The starting design was a minibinder of two helices, modelled against an HNH nuclease from Streptomyces.

Target sequence: MSMPSKWEIAQFWEQGRNRDEFAPHLSLVEPCCFACGWFSECWEEKTPRARWRRARLERAHIVPRSLGGPDTADNLLLLCRPCHEDSPDWADPRQMARWIATRAERPSKEVETFQAWFAAASEAPEFRDAVASVATEQNAQERVMDLLQGLMAQAGTHFAVGTSPGTRVAVLRTAAERIRSWDKHGMSDG

Starting binder sequence: MTKKEKKEKIEDIEKQGKILGKFLDAAFKDPAKEKGISEEEYEKRRDKAIKKALKKLIKEVKK

Here is the predicted structure of the unmutated complex.
């Protein structure tokens, strides 16, 4: 009876009834801590299975093994080391769920940055429309990403640290104008 | 800037690229799926785009 792989644990919770309770930040696309959302740095791996296998996340028992907890996916989480060290060792699984709910409200820098850009997008809906208008072009992702990085550099940042909510909205609105200019000039035929 | 500080800055730049790529998925993923692009191919294109866009920034940090 071997312990499930990290990939198997992630897949179980993605489909699981209690996903929001025990893995609020789960994403199969990017290995992340179930509690705080901290991203693993396994960009070089080409398959999701390989990324999860190499992820710097630890298997954490909801009910500890020493207290009778099984080595099954429904009793295992994937946590970064700081979260694993801070998580409870307790026989009642409700204590892990409560700890996760609290910890998830203070997410990692990665999740905070993602949420900040999502909030800006809600104020600049023309950005999503502009991106969608070019999304089928083979090089569109490269062009849009390069545009965003250039605009952020003009605002004096490459990391979004210190970037105000107003600046994030301005970046997205300016990007939308630039992308729409691509369509007007027929630049998509390259 | 120390060698350790440069490595940490590069890692942060790479993480920001991942976050922006994930942020852009909401606009790119559905049109790509409608054109018959597999999820695996879509992710390959996204990851390539992120690496290419960050290459210049990483090069500047190493100088």
């Amino acid at each position: 009876m071997s312990m499930p792989s990290k990939w198997e644990i992630a897949q179980f919770w993605e489909q699981g009834r209690n996903r929001d309770e025990f893995a609020p930040h789960l994403s199969l696309v990017e290995p992340c801590c179930f509690a705080c959302g901290w991203f693993s740095e396994c960009w070089e791996e080409k398959t999701p299975r390989a990324r999860w296998r190499r992820a710097r996340l630890e298997r954490a028992h909801i009910v500890p093994r020493s207290l009778g907890g099984p080595d099954t996916a429904d009793n295992l989480l994937l946590l970064c080391r700081p979260c694993h060290e801070d998580s409870p060792d307790w026989a009642d699984p409700r204590q892990m769920a409560r700890w996760i709910a609290t910890r998830a409200e203070r997410p990692s820098k990665e999740v905070e940055t993602f949420q900040a850009w999502f909030a800006a997008a809600s104020e600049a809906p023309e950005f999503r429309d502009a991106v969608a208008s070019v999304a089928t072009e083979q090089n569109a992702q490269e062009r849009v990403m390069d545009l965003l990085q250039g605009l952020m550099a003009q605002a004096g940042t490459h990391f979004a640290v210190g970037t105000s909510p107003g600046t994030r909205v301005a970046v997205l609105r300016t990007a939308a104008e630039r992308i729409r200019s691509w369509d007007k000039h027929g630049m998509s035929d390259g | 800037m120390t060698k350790k500080e440069k490595k940490e800055k590069i890692e942060d730049i790479e993480k920001q690229g991942k976050i922006l790529g994930k942020f852009l998925d909401a606009a790119f993923k559905d049109p790509a799926k409608e054109k018959g692009i597999s999820e695996e191919e879509y992710e390959k294109r996204r990851d390539k785009a992120i690496k290419k866009a960050l290459k210049k920034l990483i090069k500047e940090v190493k100088k």

On the binder's first helix, I19, L20, F23, L24 and F28 lay along a largely nonpolar target surface that included F114, W117, F127, V144 and M145. Its second helix ran past target Q141, E142 and Q149. All structures and binding outcomes described here came from computation, not measurement. Each candidate carried substitutions in the parent, the best binder up to that point.

Q16→N came out behind the parent in the prediction. Glutamine had rested against target F159, while the shorter asparagine met A160 instead. Binder A26 also lost its backbone hydrogen bond to target R128, so the cost may not have been purely local.

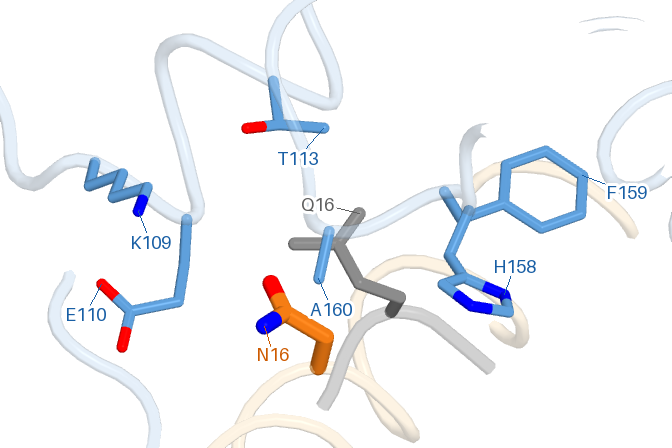
Q16→N near target F159 and A160, with the old side chain gray, the new one orange and target residues blue. In every panel, a dashed line is a polar contact in that particular model; some don't hold up in repeat predictions, and the text doesn't count them.

With F23→L/P31→R, the prediction put the candidate far behind. The phenylalanine had nestled among target F114, W117, F118, A121, F127 and L172, and the proline against A135. The candidate could not be placed reliably, and either the lost ring or the bulky new charge could have been responsible.

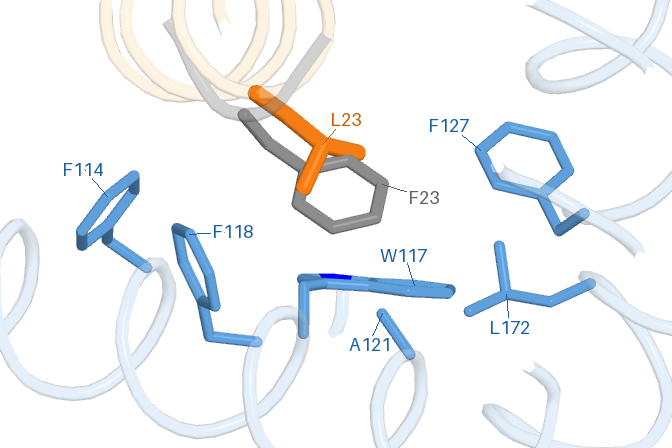
F23→L, laid onto the parent's pose, among target F114, W117, F118 and F127.

K9→L/L57→F finished behind in the prediction. Position 9 made no lasting target contact with either side chain. L57 had lain against target Q149 and H158, whereas phenylalanine only grazed Q149, suggesting that the larger ring fitted less well.

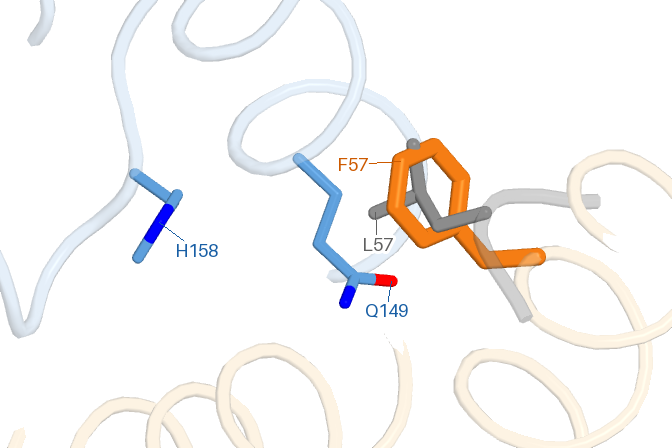
L57→F beside target Q149 and H158.

The candidate L20→Q/K48→Y was predicted to fall behind. Leucine had touched target W117 and M145; glutamine kept M145 but traded W117 for F159. Tyrosine lost the lysine's faint contact with target E142. A polar amide in nonpolar surroundings was a plausible cost, though it was not tested alone.

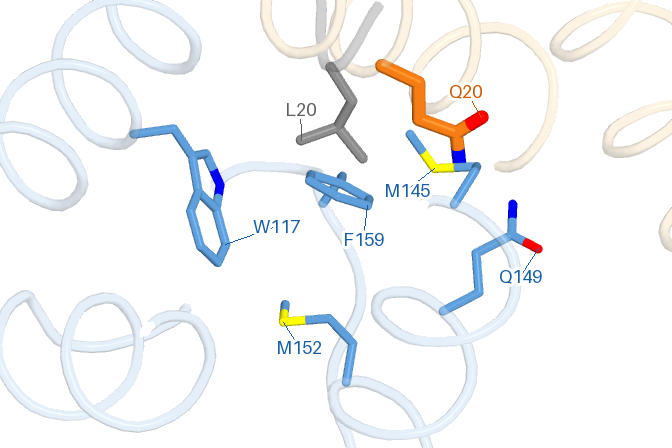
L20→Q near target W117, M145 and F159.

A26→D/K35→N came out ahead in the prediction and became the parent. Position 26 kept its backbone hydrogen bond to target R128, position 35 stayed against T136, and binder I50 gained contact with target M145. An acid near R128 made electrostatic sense, but these contacts did not show which substitution helped.

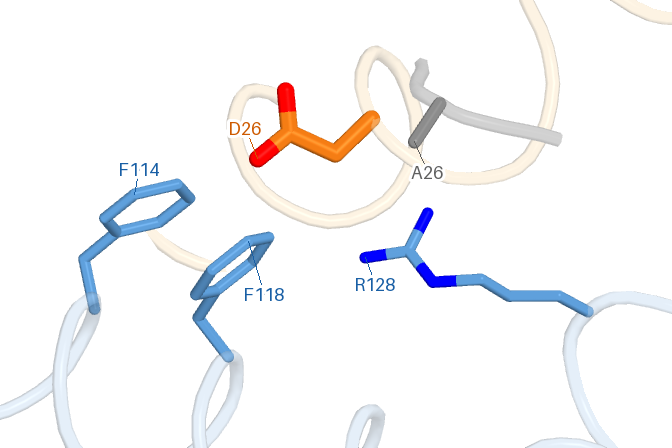
A26→D with target F114, F118 and R128.

K15→W landed far behind in the prediction. Lysine had lain against target E110; tryptophan hydrogen-bonded to it and also reached K109, while binder A53 lost target M145. The new contacts presumably could not replace a positive charge beside an acidic patch.

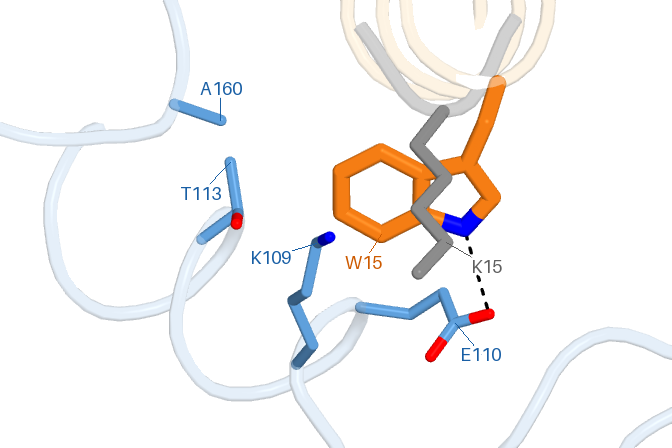
K15→W beside target K109 and E110.

For L24→Y, the prediction placed the candidate far behind. Leucine had sat among target V144, M145 and L148, and with tyrosine no dependable binding position emerged. This nonpolar spot probably lacked room for a ring and its hydroxyl.

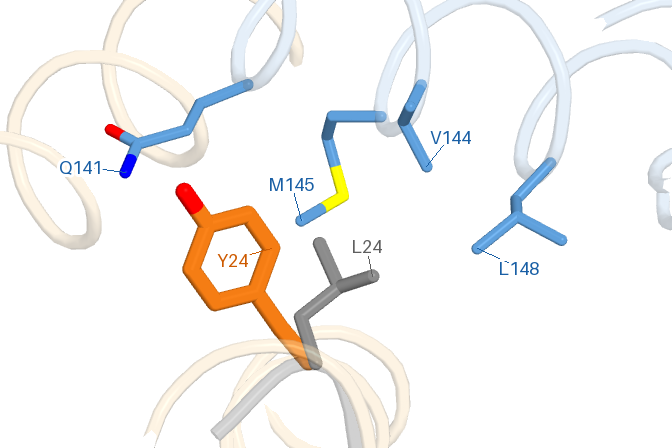
L24→Y among target V144, M145 and L148.

F23→A/K56→L came out behind in the prediction. Alanine still touched target F114 and W117 but no longer reached F118, A121, F127 or L172. Position 56 had no steady partner before or after, so the emptied pocket was the likelier cause. Since even alanine allowed a pose, losing the ring may not fully explain the earlier F23→L/P31→R result.

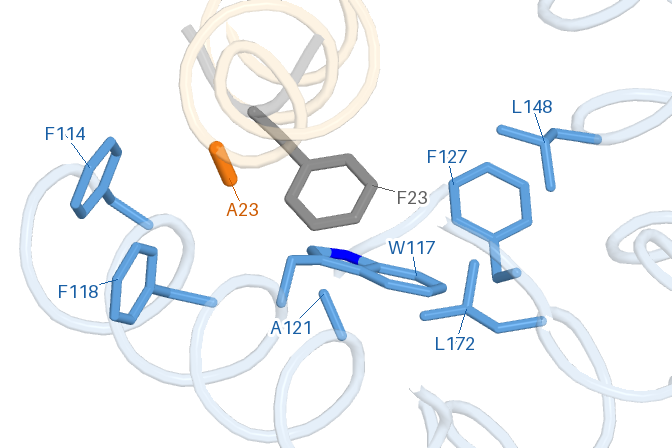
F23→A amid target F114, W117, F118, F127 and L172.

The prediction left A49→V/K51→Y well behind the parent. Valine kept alanine's contacts with target Q141 and E142 and added M145, while position 51 went from brushing target W43 to lying against K46. Binder A27, Y42 and K48 lost their contacts with target V131, Q141 and E142, respectively, perhaps because the added bulk disturbed the seating of both helices.

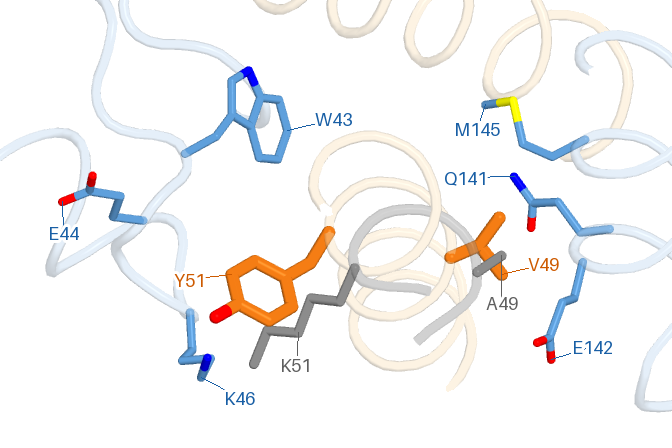
A49→V/K51→Y near target W43, K46, Q141, E142 and M145.

K29→P fell far behind in the prediction. Lysine had only skimmed target V29, and proline had no steady contact. Nearby, binder A27 and P31 lost target V131 and A132. Proline lacks the backbone NH that a helix uses for hydrogen bonding, so it probably distorted this stretch.

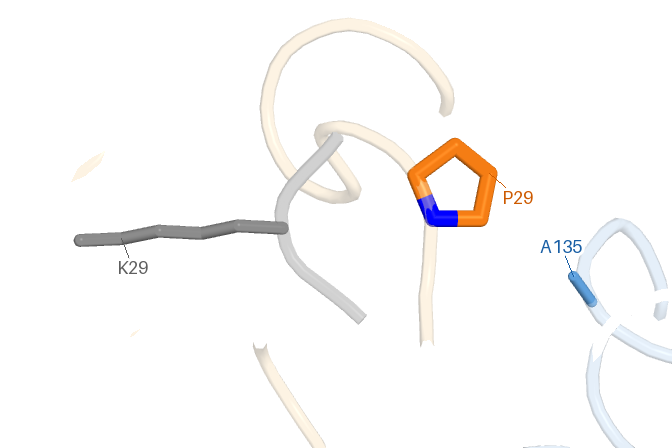
K29→P near target A135, with the parent laid onto the new pose.

K22→Y moved ahead in the prediction and was carried forward. Lysine had leaned on target F114. Tyrosine instead lay against V29 and E30 in a target loop and hydrogen-bonded to E30. The gain likely came from pairing a broad ring with a polar tip.

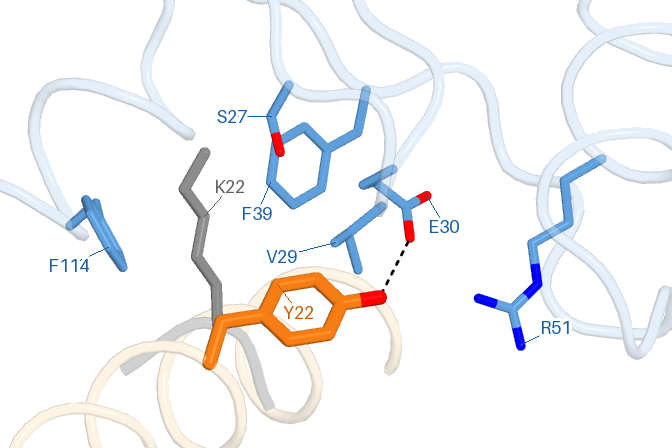
K22→Y with target V29, E30 and F114.

L20→Y/R46→T trailed far behind in the prediction. In this parent, leucine touched target W117, M145, L148 and F159; tyrosine kept only M145 and F159. Arginine had grazed target V29 and Q141, and threonine grazed just Q141. The binder shifted as a whole, possibly to accommodate the ring, though the two effects could not be separated.

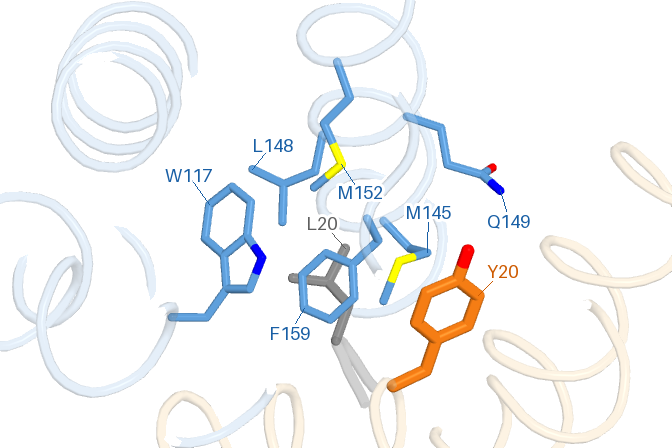
L20→Y near target W117, M145, L148 and F159.

With N35→Y, the candidate came out far behind in the prediction. Asparagine had rested on target T136, whereas tyrosine made only glancing contact with A135, A140 and Q141, and binder P31 lost target A135. Lysine and asparagine had both reached T136, so the rigid ring seemed a poor fit for this loop.

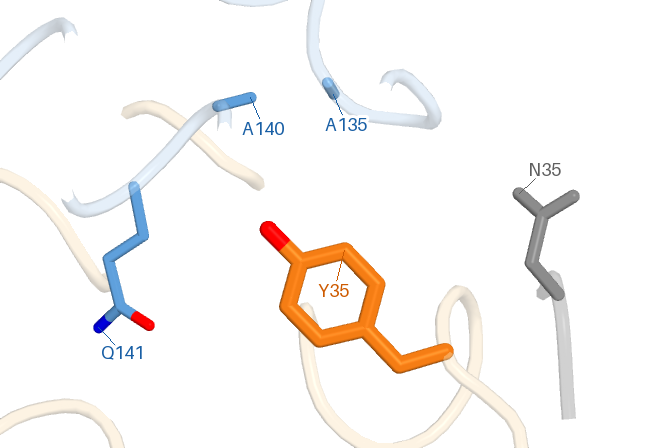
N35→Y near target A135, A140 and Q141, with the parent laid onto the new pose.

Y22→E was predicted to come out behind. Glutamate hydrogen-bonded to target S27 and touched F114, but gave up tyrosine's contact with V29 and its hydrogen bond to E30. It also put a negative charge against E30, and repulsion probably added to the cost of losing the ring.

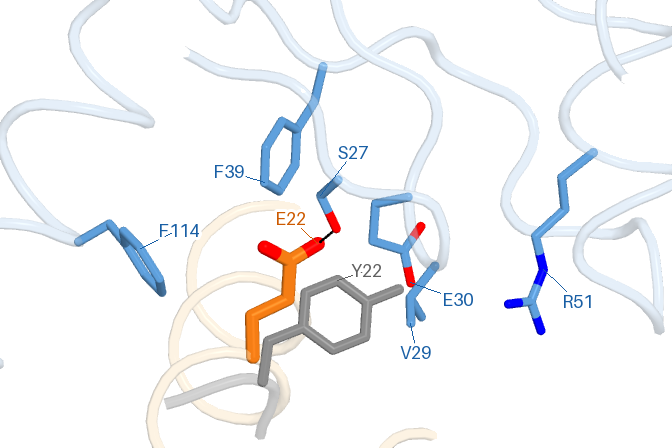
Y22→E with target S27, V29, E30 and F114.

The prediction put I19→V/L54→I ahead, and this candidate became the parent. Valine kept isoleucine's contacts with target F39, E110, T113 and F114. Position 54 left target F159 and only brushed W43. Elsewhere, binder D12 gained a salt bridge to target K109 and binder I37 met target T136, while other contacts disappeared. The contacts offered no clear explanation, and neither substitution could be credited alone.

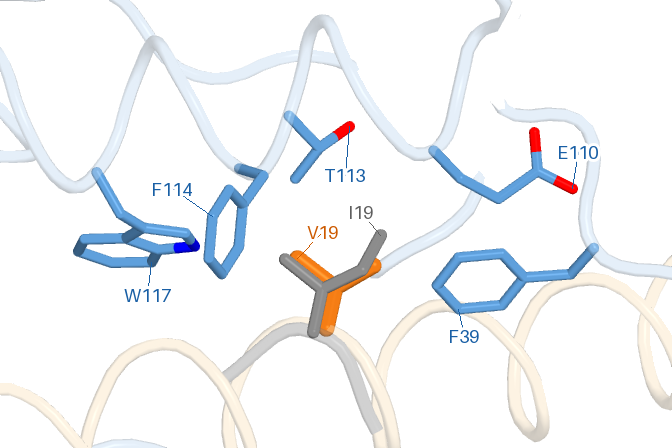
I19→V among target F39, E110, T113 and F114.

L20→Y/Y42→W ended up behind in the prediction. Leucine had touched target W117, M145 and L148. Tyrosine lost L148 but hydrogen-bonded to W117 and to the backbone of F159 and A160. At position 42, contact with target Q141 gave way to a backbone hydrogen bond. Every replacement of L20 had come with another substitution, but together they suggested that polar groups were no substitute for leucine's fit.

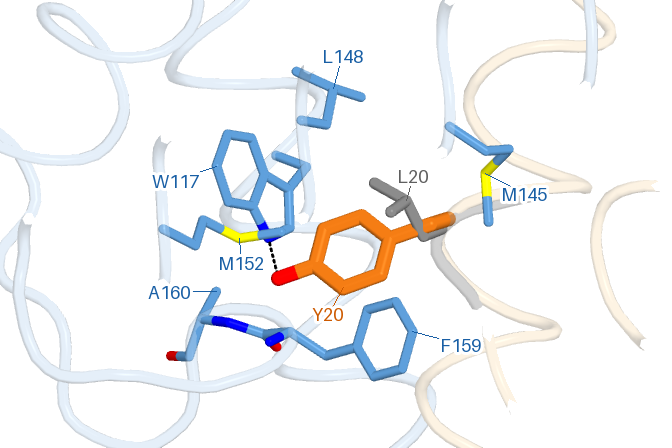
L20→Y with target W117, M145, L148, F159 and A160.

G17→E/K52→R came out far behind in the prediction. Position 17 went from grazing target M145 to grazing W43. Arginine still touched target E142 but moved the salt bridge from there to D146. Binder K15 lost target F39 and E41, hinting that a charged side chain in place of glycine disturbed the first helix, though the arginine may also have contributed.

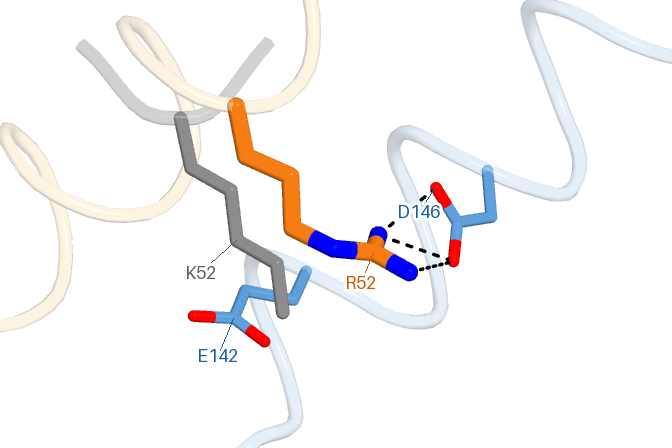
K52→R beside target E142 and D146.

For E11→S/F28→D, the predicted result was far behind the parent. E11 had scarcely reached target E41, whereas F28 had sat among target V131, A135, A140, Q141 and V144. No trustworthy placement was found for the candidate, most plausibly because a small, charged aspartate could not replace a ring on this mostly nonpolar patch.

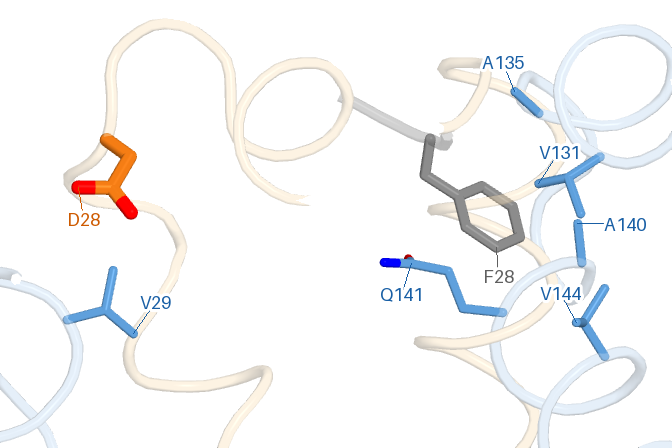
F28→D, laid onto the parent's pose, near target V131, A135, A140 and V144.

The best design overall carried I19→V/K22→Y/A26→D/K35→N/L54→I. It came out far ahead of the start in the prediction, with a confidently modelled interface in which binder D26 formed a salt bridge to target R128.

Final binder sequence: MTKKEKKEKIEDIEKQGKVLGYFLDDAFKDPAKENGISEEEYEKRRDKAIKKAIKKLIKEVKK

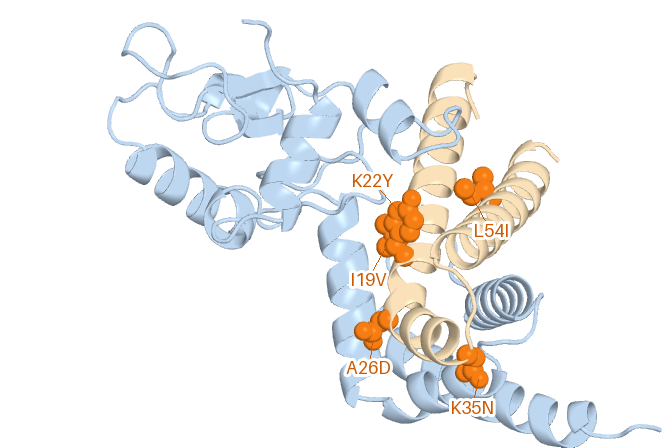
The final complex, with the target pale blue, the binder pale orange and side chains that differ from the start as orange spheres.

For this target, the predictions favored a nonpolar face on the binder's first helix: valine or isoleucine at 19, leucines at 20 and 24 near target W117 and L148, and phenylalanines at 23 and 28 against the patches around target F118 and V131. Around that core, they favored lysine at 15 beside target E110, tyrosine at 22 reaching target E30 and, less certainly, aspartate at 26 with asparagine at 35. On the second helix, the preferred design kept a small A49 against target Q141, with K48 and K52 paired to target E142.

The predictions argued against large rings at binder positions 15, 24 and 35, an acid at 22 and proline at 29. On evidence from paired substitutions, they also disfavored shrinking F23, placing a charge at 28 or putting polar groups at 20. Extra hydrogen bonds did not by themselves improve predicted binding, and appeared most useful when the nonpolar core stayed in place.